# Design review: a minibinder for a CBS domain-containing protein

The target is a CBS domain-containing protein from Pseudoalteromonas.

Target sequence: MTDFKTLRTHYVTSASQFTAPQVVPEALNTNSNAMTLLQDFTAQAPVRILANTPLNAARKLASATPTNALLVVDEQNNVLGVTSSVELQSARVTTQAAQMGINPSELLVHDMMRSLHTLPCISMLAARNTTLGNVLSTMEHRGSFYLLVTDKEQVTGVFCARAIARKLGIALDITPVAQSFQEVVASVEHPH

Starting binder: MSDEVIRTFLAIMRELREIARGPYSERMRRLRALIRKYGFKDREEFMRKGTPANAEYDRRRRAQ

Predicted starting complex, target first:
């Protein structure tokens, strides 16, 4: 670190304009090929986190990485679920801790993840041959913020609904499937 | 918790989620049918056994 020098700097003393490219490529839309927004693990390795990681440590890791979704794994690298920085910081933290009867400081990544058995999957072949609109429609129908992509029985990618919606400039209409027994029964008995 | 018990718990969870996706007018009828399908006497027994089963399932998965 001592091998670096600081640059000479200045400050803009009045309002200044900005530049932009003369030609702007067309923005993505719901008809764009789904692969344009896939987190493709064959191109870049997934960011992984151990399920037994304390929540506060997981938040620091997630905020320090440029990934939309993190794979939750065990010590043998088996996929157990998916999470994200948004979910690790969400109001669900307080709700989850209350349901478990523990302090929020005692939560693990496992307690916040979307469990693998609740995550819908499509094949890599299907992902190559569909649109972002179909991917979002699938996630809305299945009640999941994530859609996994598989090939040869391995997880090869993930779509993150929030990341897609942000990129397309659209609102989501996803009511996520409940993760716990009490939440699922409540969903059956109470419409909201 | 045996593999069969885990499989049954996850099957119940899947069926509950399917009921919750359905029309509200059918939910309580389908819930009662599900409770009887898996051999529970009533809702009270279903909740009394299901809540601790979920907690035990989570505890075992956290330890892995």
């Amino acid at each position: 670190m001592t091998d670096f020098k600081t640059l000479r700097t200045h400050y803009v003393t009045s309002a200044s304009q900005f530049t932009a490219p003369q030609v702007v490529p067309e923005a993505l839309n719901t008809n764009s090929n789904a692969m344009t927004l896939l987190q493709d693990f064959t191109a870049q390795a997934p960011v992984r986190i151990l399920a037994n990681t304390p929540l506060n440590a997981a938040r620091k890791l997630a905020s320090a990485t440029p990934t939309n979704a993190l794979l939750v794994v065990d010590e043998q690298n088996n996929v157990l679920g998916v999470t994200s920085s948004v979910e690790l910081q969400s109001a669900r933290v307080t709700t989850q801790a209350a349901q478990m009867g523990i302090n929020p400081s005692e939560l693990l990544v496992h307690d916040m993840m979307r469990s693998l058995h609740t995550l819908p999957c499509i094949s890599m072949l299907a992902a190559r041959n569909t649109t972002l609109g179909n991917v979002l429609s699938t996630m809305e129908h299945r009640g999941s913020f994530y859609l996994l992509v598989t090939d040869k029985e391995q997880v090869t990618g993930v779509f993150c609904a929030r990341a897609i919606a942000r990129k397309l400039g659209i609102a989501l209409d996803i009511t996520p499937v409940a993760q716990s027994f009490q939440e699922v029964v409540a969903s059956v008995e109470h419409p909201h | 918790m045996s593999d069969e018990v885990i499989r049954t718990f996850l099957a119940i969870m899947r069926e509950l989620r399917e009921i919750a996706r359905g029309p509200y007018s059918e939910r309580m009828r389908r819930l009662r049918a599900l409770i009887r399908k898996y051999g529970f006497k009533d809702r009270e027994e279903f909740m009394r056994k299901g809540t601790p089963a979920n907690a035990e399932y989570d505890r075992r998965r956290r330890a892995q």

All structures and binding outcomes here are computer predictions, not measurements.

## Arg21→Gln + Tyr24→Gln

In the starting binder, Arg21 on helix 1 sat near the target's Arg142, and Tyr24 on helix 2 packed against target Pro191. Predicted affinity rose, and the mutant became the incumbent. Gln21 only grazed the target, Gln24 kept the proline contact, and binder Arg27 lost a hydrogen bond. Relief of repulsion between the two arginines is a plausible reason, though neither mutation was tested alone.

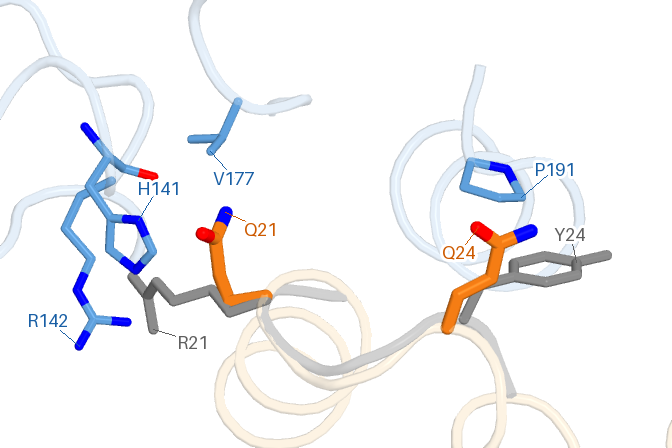
Arg21→Gln + Tyr24→Gln near target Arg142 and Pro191, with old side chains gray, new ones orange and target residues blue. Here and below, any dashes link polar atoms that lie close in one sampled model; a bond that most other predictions lack is treated as absent in the text.

## Phe46→Leu + Gly50→Arg + Arg61→Glu

On helix 3, Phe46 packed against target Phe181, Gly50 barely reached it, and Arg61 lay against target His110. The calculation strongly disfavored this mutant. The pose shifted, with Arg50 forming a salt bridge to target Asp111 and Glu61 landing near the like-charged target Glu75. Leu46 still met Phe181, but binder Met47 no longer did. Repulsion and disturbed packing may have outweighed the new bridge.

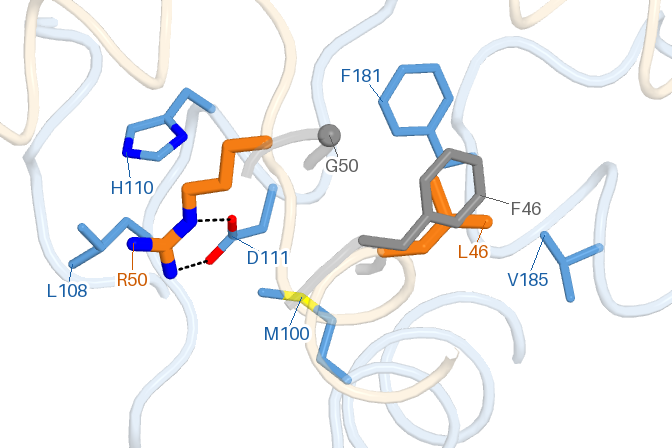
Gly50→Arg and Phe46→Leu with target Met100, His110, Asp111, Phe181 and Val185.

## Arg17→Tyr + Gln24→Tyr + Arg61→Asn

Arg17 on helix 1 hydrogen-bonded to target His117 and the Ala178 backbone while packing on Thr118 and Val184. Gln24 touched target Pro191, and Arg61 touched target His110. Predicted affinity increased sharply, and all three mutations were carried forward.

Tyr17 kept the backbone bond and packed against target His117, Thr118, Val177 and Val184. The restored Tyr24 covered target Pro191 and His192, and Asn61 met target Leu80. Elsewhere, binder Glu18 gained a salt bridge to target Arg142, and binder Asp58 and Ala63 gained backbone hydrogen bonds. Tyrosine plausibly suits the partly nonpolar site at 17 by pairing a broad ring with a polar tip, but the credit cannot be divided.

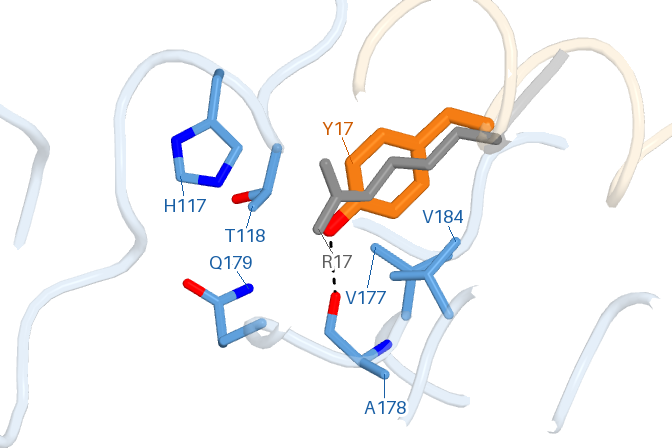
Arg17→Tyr among target His117, Thr118, Val177, Ala178 and Val184.

## Ile12→Phe + Thr51→Arg

Ile12 on helix 1 skimmed target Phe181, and Thr51 on helix 3 rested on target Gln182. Predicted affinity fell steeply. Both new side chains packed on Phe181, yet binder Gln21 and Asp58 lost hydrogen bonds to the target. Extra bulk around that ring may have unsettled the fit farther away.

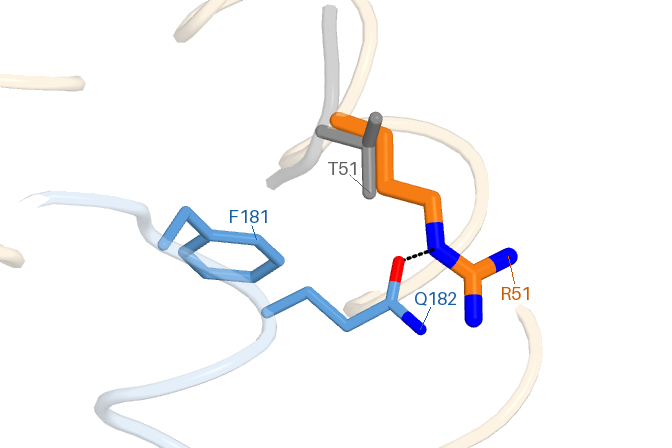
Thr51→Arg beside target Phe181 and Gln182.

## Phe9→Leu + Asp58→Lys + Gln64→Asn

Phe9 on helix 1 packed against target Phe181. Near the binder's C-terminus, Asp58 contacted target His110, and Gln64 touched target Asn52 and Asp74. This combination was heavily disfavored by the calculation. Leu9 hardly reached Phe181, Asn64 lost Asp74, and Lys58 traded a hydrogen bond with His110 for one to the target's Gln179 backbone. Binder Met13, Tyr57 and Asn61 also lost packing, suggesting a general loosening.

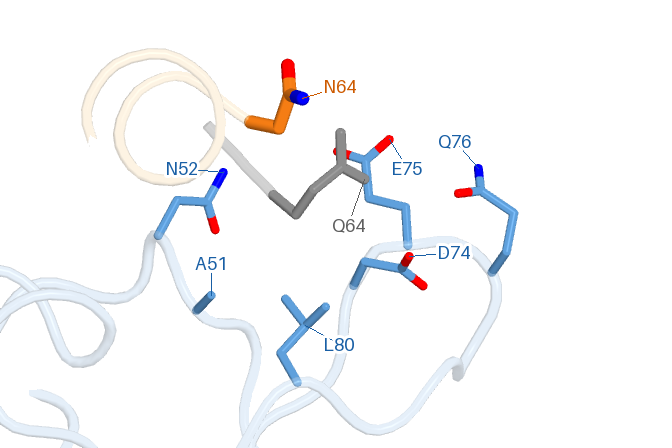
Gln64→Asn near target Asn52, Asp74 and Glu75.

## Leu16→Trp + Leu31→Lys

Leu16 on helix 1 nestled among target Phe181, Val184 and Val185, while Leu31 on helix 2 lay against target Val188 and Glu189. Predicted affinity decreased greatly, and no reliable complex was modelled. Tryptophan may have been too large, and lysine may have disrupted nonpolar packing despite the nearby glutamate.

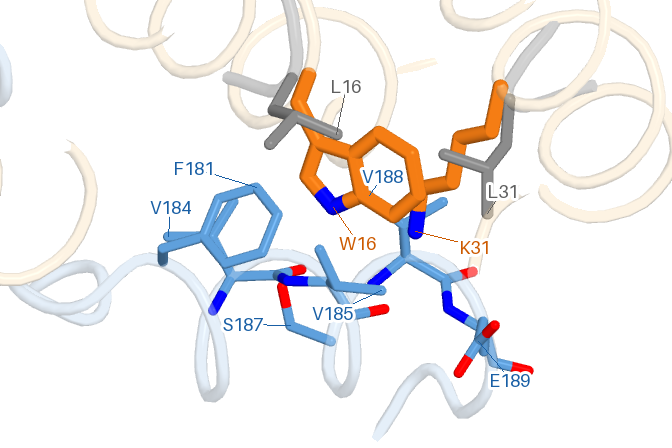
Leu16→Trp + Leu31→Lys overlaid near target Phe181, Val184, Val185, Val188 and Glu189.

## Glu18→Met + Arg62→Tyr

Glu18 on helix 1 formed a salt bridge with target Arg142. Arg62 on helix 3 formed another with target Asp111, bonded to the Glu106 backbone and packed on Leu108 and His110. The calculation disfavored the pair by a wide margin, leaving the binder's placement uncertain. Neither neutral replacement could sustain a salt bridge, which probably contributed.

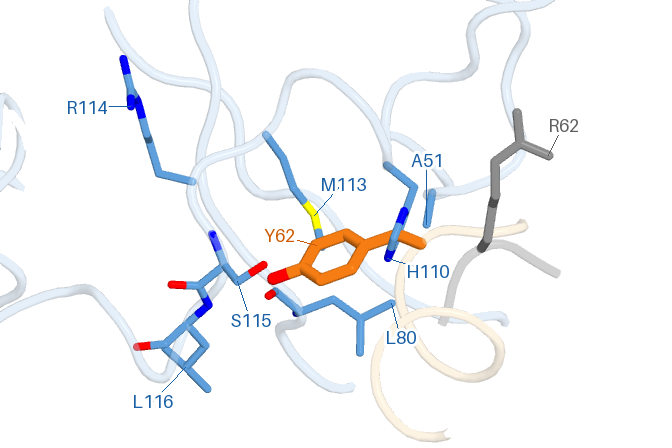
Arg62→Tyr overlaid near target Ala51, Leu80 and His110.

## Leu10→Glu + Ile19→Val

These helix 1 residues packed on the target, Leu10 against His117 and Ile19 against Val188. Predicted affinity dropped markedly, with no dependable pose to inspect. Glutamate put a charge at a packing position and valine shortened another side chain, and either could have been costly.

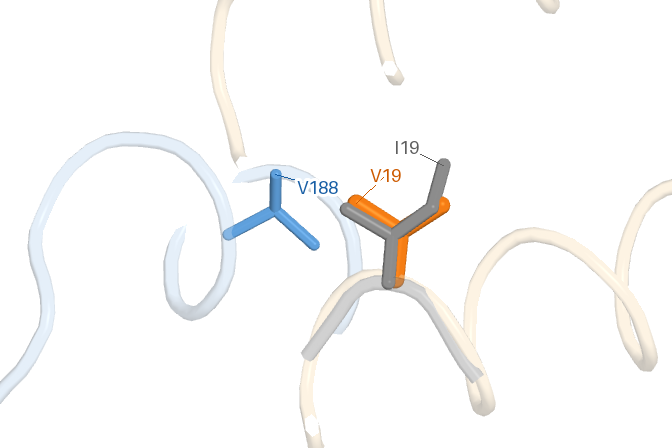
Ile19→Val overlaid beside target Val188.

## Tyr17→Phe + Arg43→Met

Tyr17 combined ring packing with a hydrogen bond to the target's Ala178 backbone, and Arg43 on helix 3 paired with target Glu189. Predicted affinity fell a long way, and the model found no convincing arrangement. The mutations preserved much of the bulk while removing a hydroxyl and a charge, so at least one of those polar groups probably mattered.

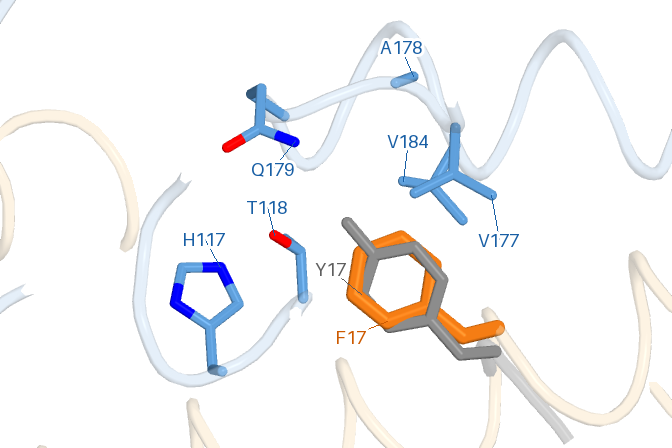
Tyr17→Phe with target His117, Thr118, Val177, Ala178 and Val184.

## Ala20→Leu + Pro52→Ala

Ala20 on helix 1 lightly touched target Ser187 and Val188, whereas Pro52 in helix 3 had no consistent target contact. The calculation favored this mutant, which became the incumbent. Leu20 packed against both target residues, although binder Gln21 lost a backbone hydrogen bond and Arg43 lost some packing. Ala52 stayed clear of the target. Leucine may have filled spare room, and removing proline may have steadied the helix, but the two effects were not separated.

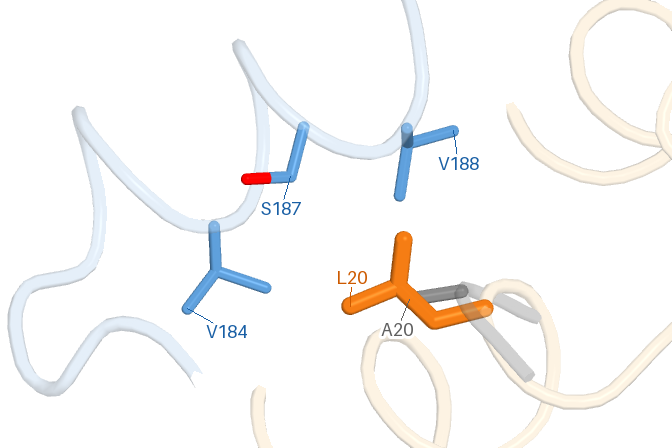
Ala20→Leu beside target Val184, Ser187 and Val188.

## Met28→Tyr + Asn61→Tyr + Ala63→Lys

Met28 on helix 2 lay against target Glu189. At the end of helix 3, Asn61 touched target Leu80, and the Ala63 backbone bonded to target Asn52. Predicted affinity decreased substantially. Tyr61 spread over target Ala51, Leu80 and His110, but Tyr28 and Lys63 made no lasting contact. Binder Arg62 lost its packing on His110 and Asp111, so the new ring may have crowded a useful neighbor.

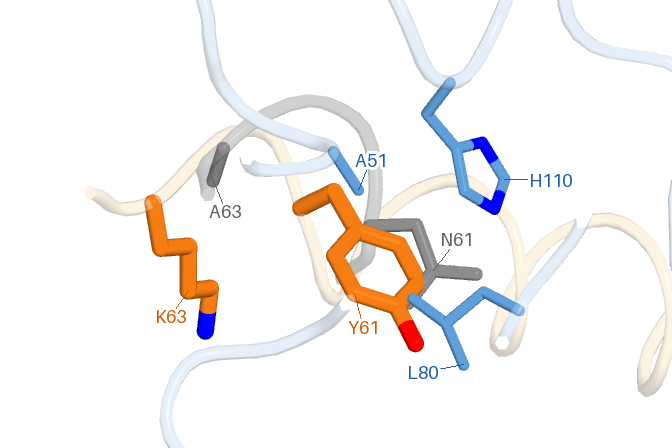
Asn61→Tyr and Ala63→Lys with target Ala51, Leu80 and His110.

## Leu10→Pro + Met13→Gly + Arg27→Lys

On helix 1, Leu10 touched target His117, and Met13 spanned target His117, Phe181 and Val184. Arg27 on helix 2 bonded to the target's Ser187 backbone and packed on Val188. The mutant was strongly disfavored in the calculation and yielded no trustworthy pose. Proline and glycine both tend to destabilize helices, and here they also replaced packing side chains. The milder lysine substitution could not be judged separately.

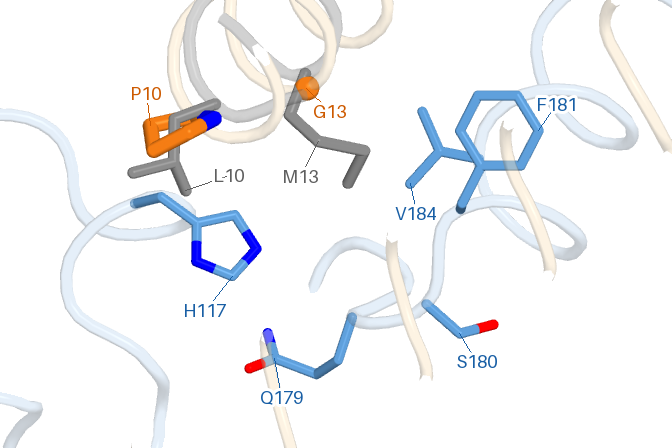
Met13→Gly and Leu10→Pro overlaid near target His117, Phe181 and Val184.

## Thr51→Met + Arg62→Asn

Thr51 rested on target Gln182, and Arg62 held the target loop around Asp111. Predicted affinity fell considerably. Met51 added contact with target Phe181, but Asn62 only brushed target Asn52 and His110, and binder Asp58, Asn61 and Gln64 each lost a contact. As with the earlier tyrosine, this suggests that position 62 needs arginine's reach and charge, though Met51 may share the blame.

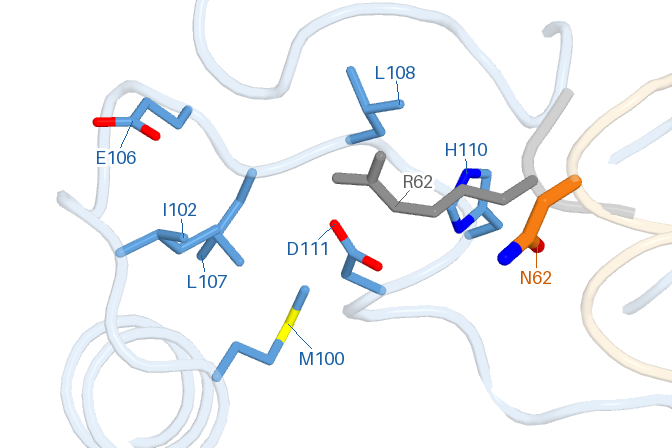
Arg62→Asn near target Glu106, Leu108, His110 and Asp111.

## Arg27→Tyr + Phe46→Asn + Met47→Tyr

Arg27 contacted target Ser187 and Val188. On helix 3, Phe46 and Met47 both covered target Phe181 and Val185, with Met47 also reaching Gln182. There was a large decrease in predicted affinity, and the binding mode was unresolved. A small polar residue and a rigid ring probably matched this nonpolar patch poorly, and Tyr27 may not have reproduced arginine's hydrogen bond.

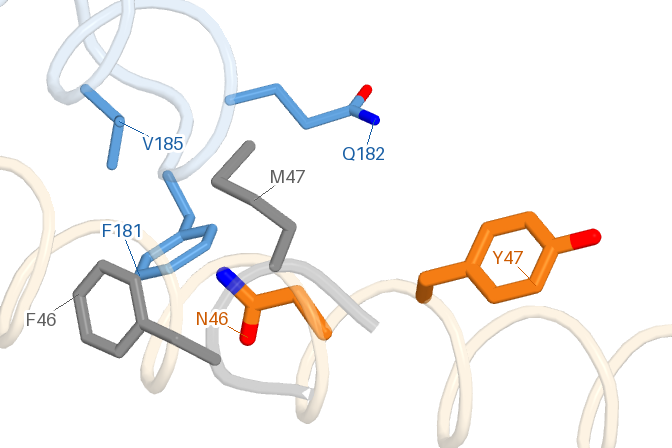
Met47→Tyr and Phe46→Asn overlaid near target Phe181, Gln182 and Val185.

## Phe9→Ile + Gly50→Ala

Phe9 packed against target Phe181, which Gly50 only just touched. The calculation came out heavily against this mutant. Ala50 and binder Thr51 gained packing on Phe181, but Ile9 lost steady contact, and binder Met13, Gln21 and Met47 each gave up an interaction. Like leucine before it, isoleucine seemed unable to match phenylalanine's reach. Even a methyl group at 50 may also have been too much.

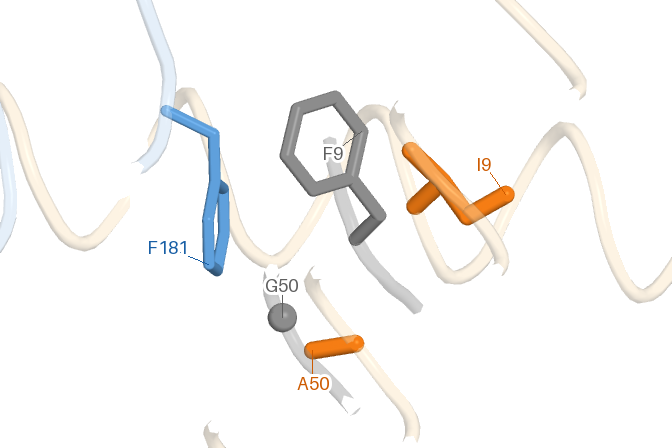
Gly50→Ala and Phe9→Ile around target Phe181.

## Phe46→Leu + Thr51→Asn + Arg62→Tyr

Along helix 3, Phe46 packed on target Phe181 and Val185, Thr51 touched target Gln182, and Arg62 paired with target Asp111. Predicted affinity decreased sharply, and no credible pose emerged. Losing the aromatic ring and the salt bridge would fit earlier results at 46 and 62, while the role of Asn51 remained unclear.

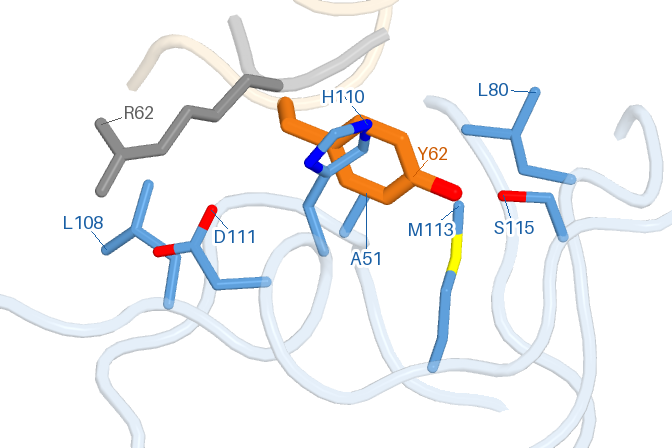
Arg62→Tyr overlaid near target Leu80, Leu108, His110 and Asp111.

## The resulting design

The best design overall was the incumbent established by Ala20→Leu + Pro52→Ala. Relative to the start it carried Arg17→Tyr + Ala20→Leu + Arg21→Gln + Pro52→Ala + Arg61→Asn, with Tyr24 restored. Its predicted affinity was far higher, and its interface was modelled with confidence.

Final binder: MSDEVIRTFLAIMRELYEILQGPYSERMRRLRALIRKYGFKDREEFMRKGTAANAEYDRRNRAQ

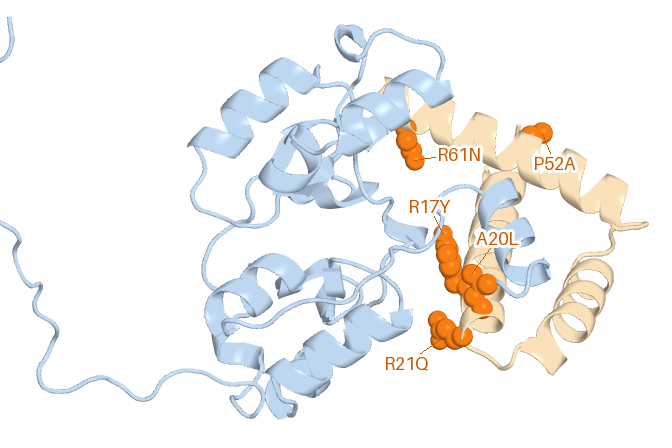
The final complex, with the target pale blue, the binder pale orange and side chains that differ from the start as orange spheres.

## What the predictions favor

Every mutant combined mutations, so preferences at single positions are inferences. The predictions favored close nonpolar packing on the target helix bearing Phe181, Val184, Val185 and Val188. The binder supplied aromatic rings at 9 and 46, flexible methionines at 13 and 47, and aliphatic side chains at 16, 19, 20 and 31. Binder Leu10 covered target His117, and Tyr24 covered target Pro191.

Around this core, the favored binder had Tyr17 for packing plus a hydrogen bond to the target's Ala178 backbone, neutral Gln21 beside target Arg142, Arg27 at the target's Ser187 backbone, and Arg43 opposite target Glu189. At the second patch, around target His110 and Asp111, it had a long, positive Arg62 next to a small, neutral Asn61.

The predictions argued against placing like charges together, giving up salt bridges, putting polar or helix-breaking residues at packing positions, and adding bulk around target Phe181 at binder positions 12, 16, 50 or 51. A new contact was often accompanied by losses elsewhere, so each is best judged against the whole interface.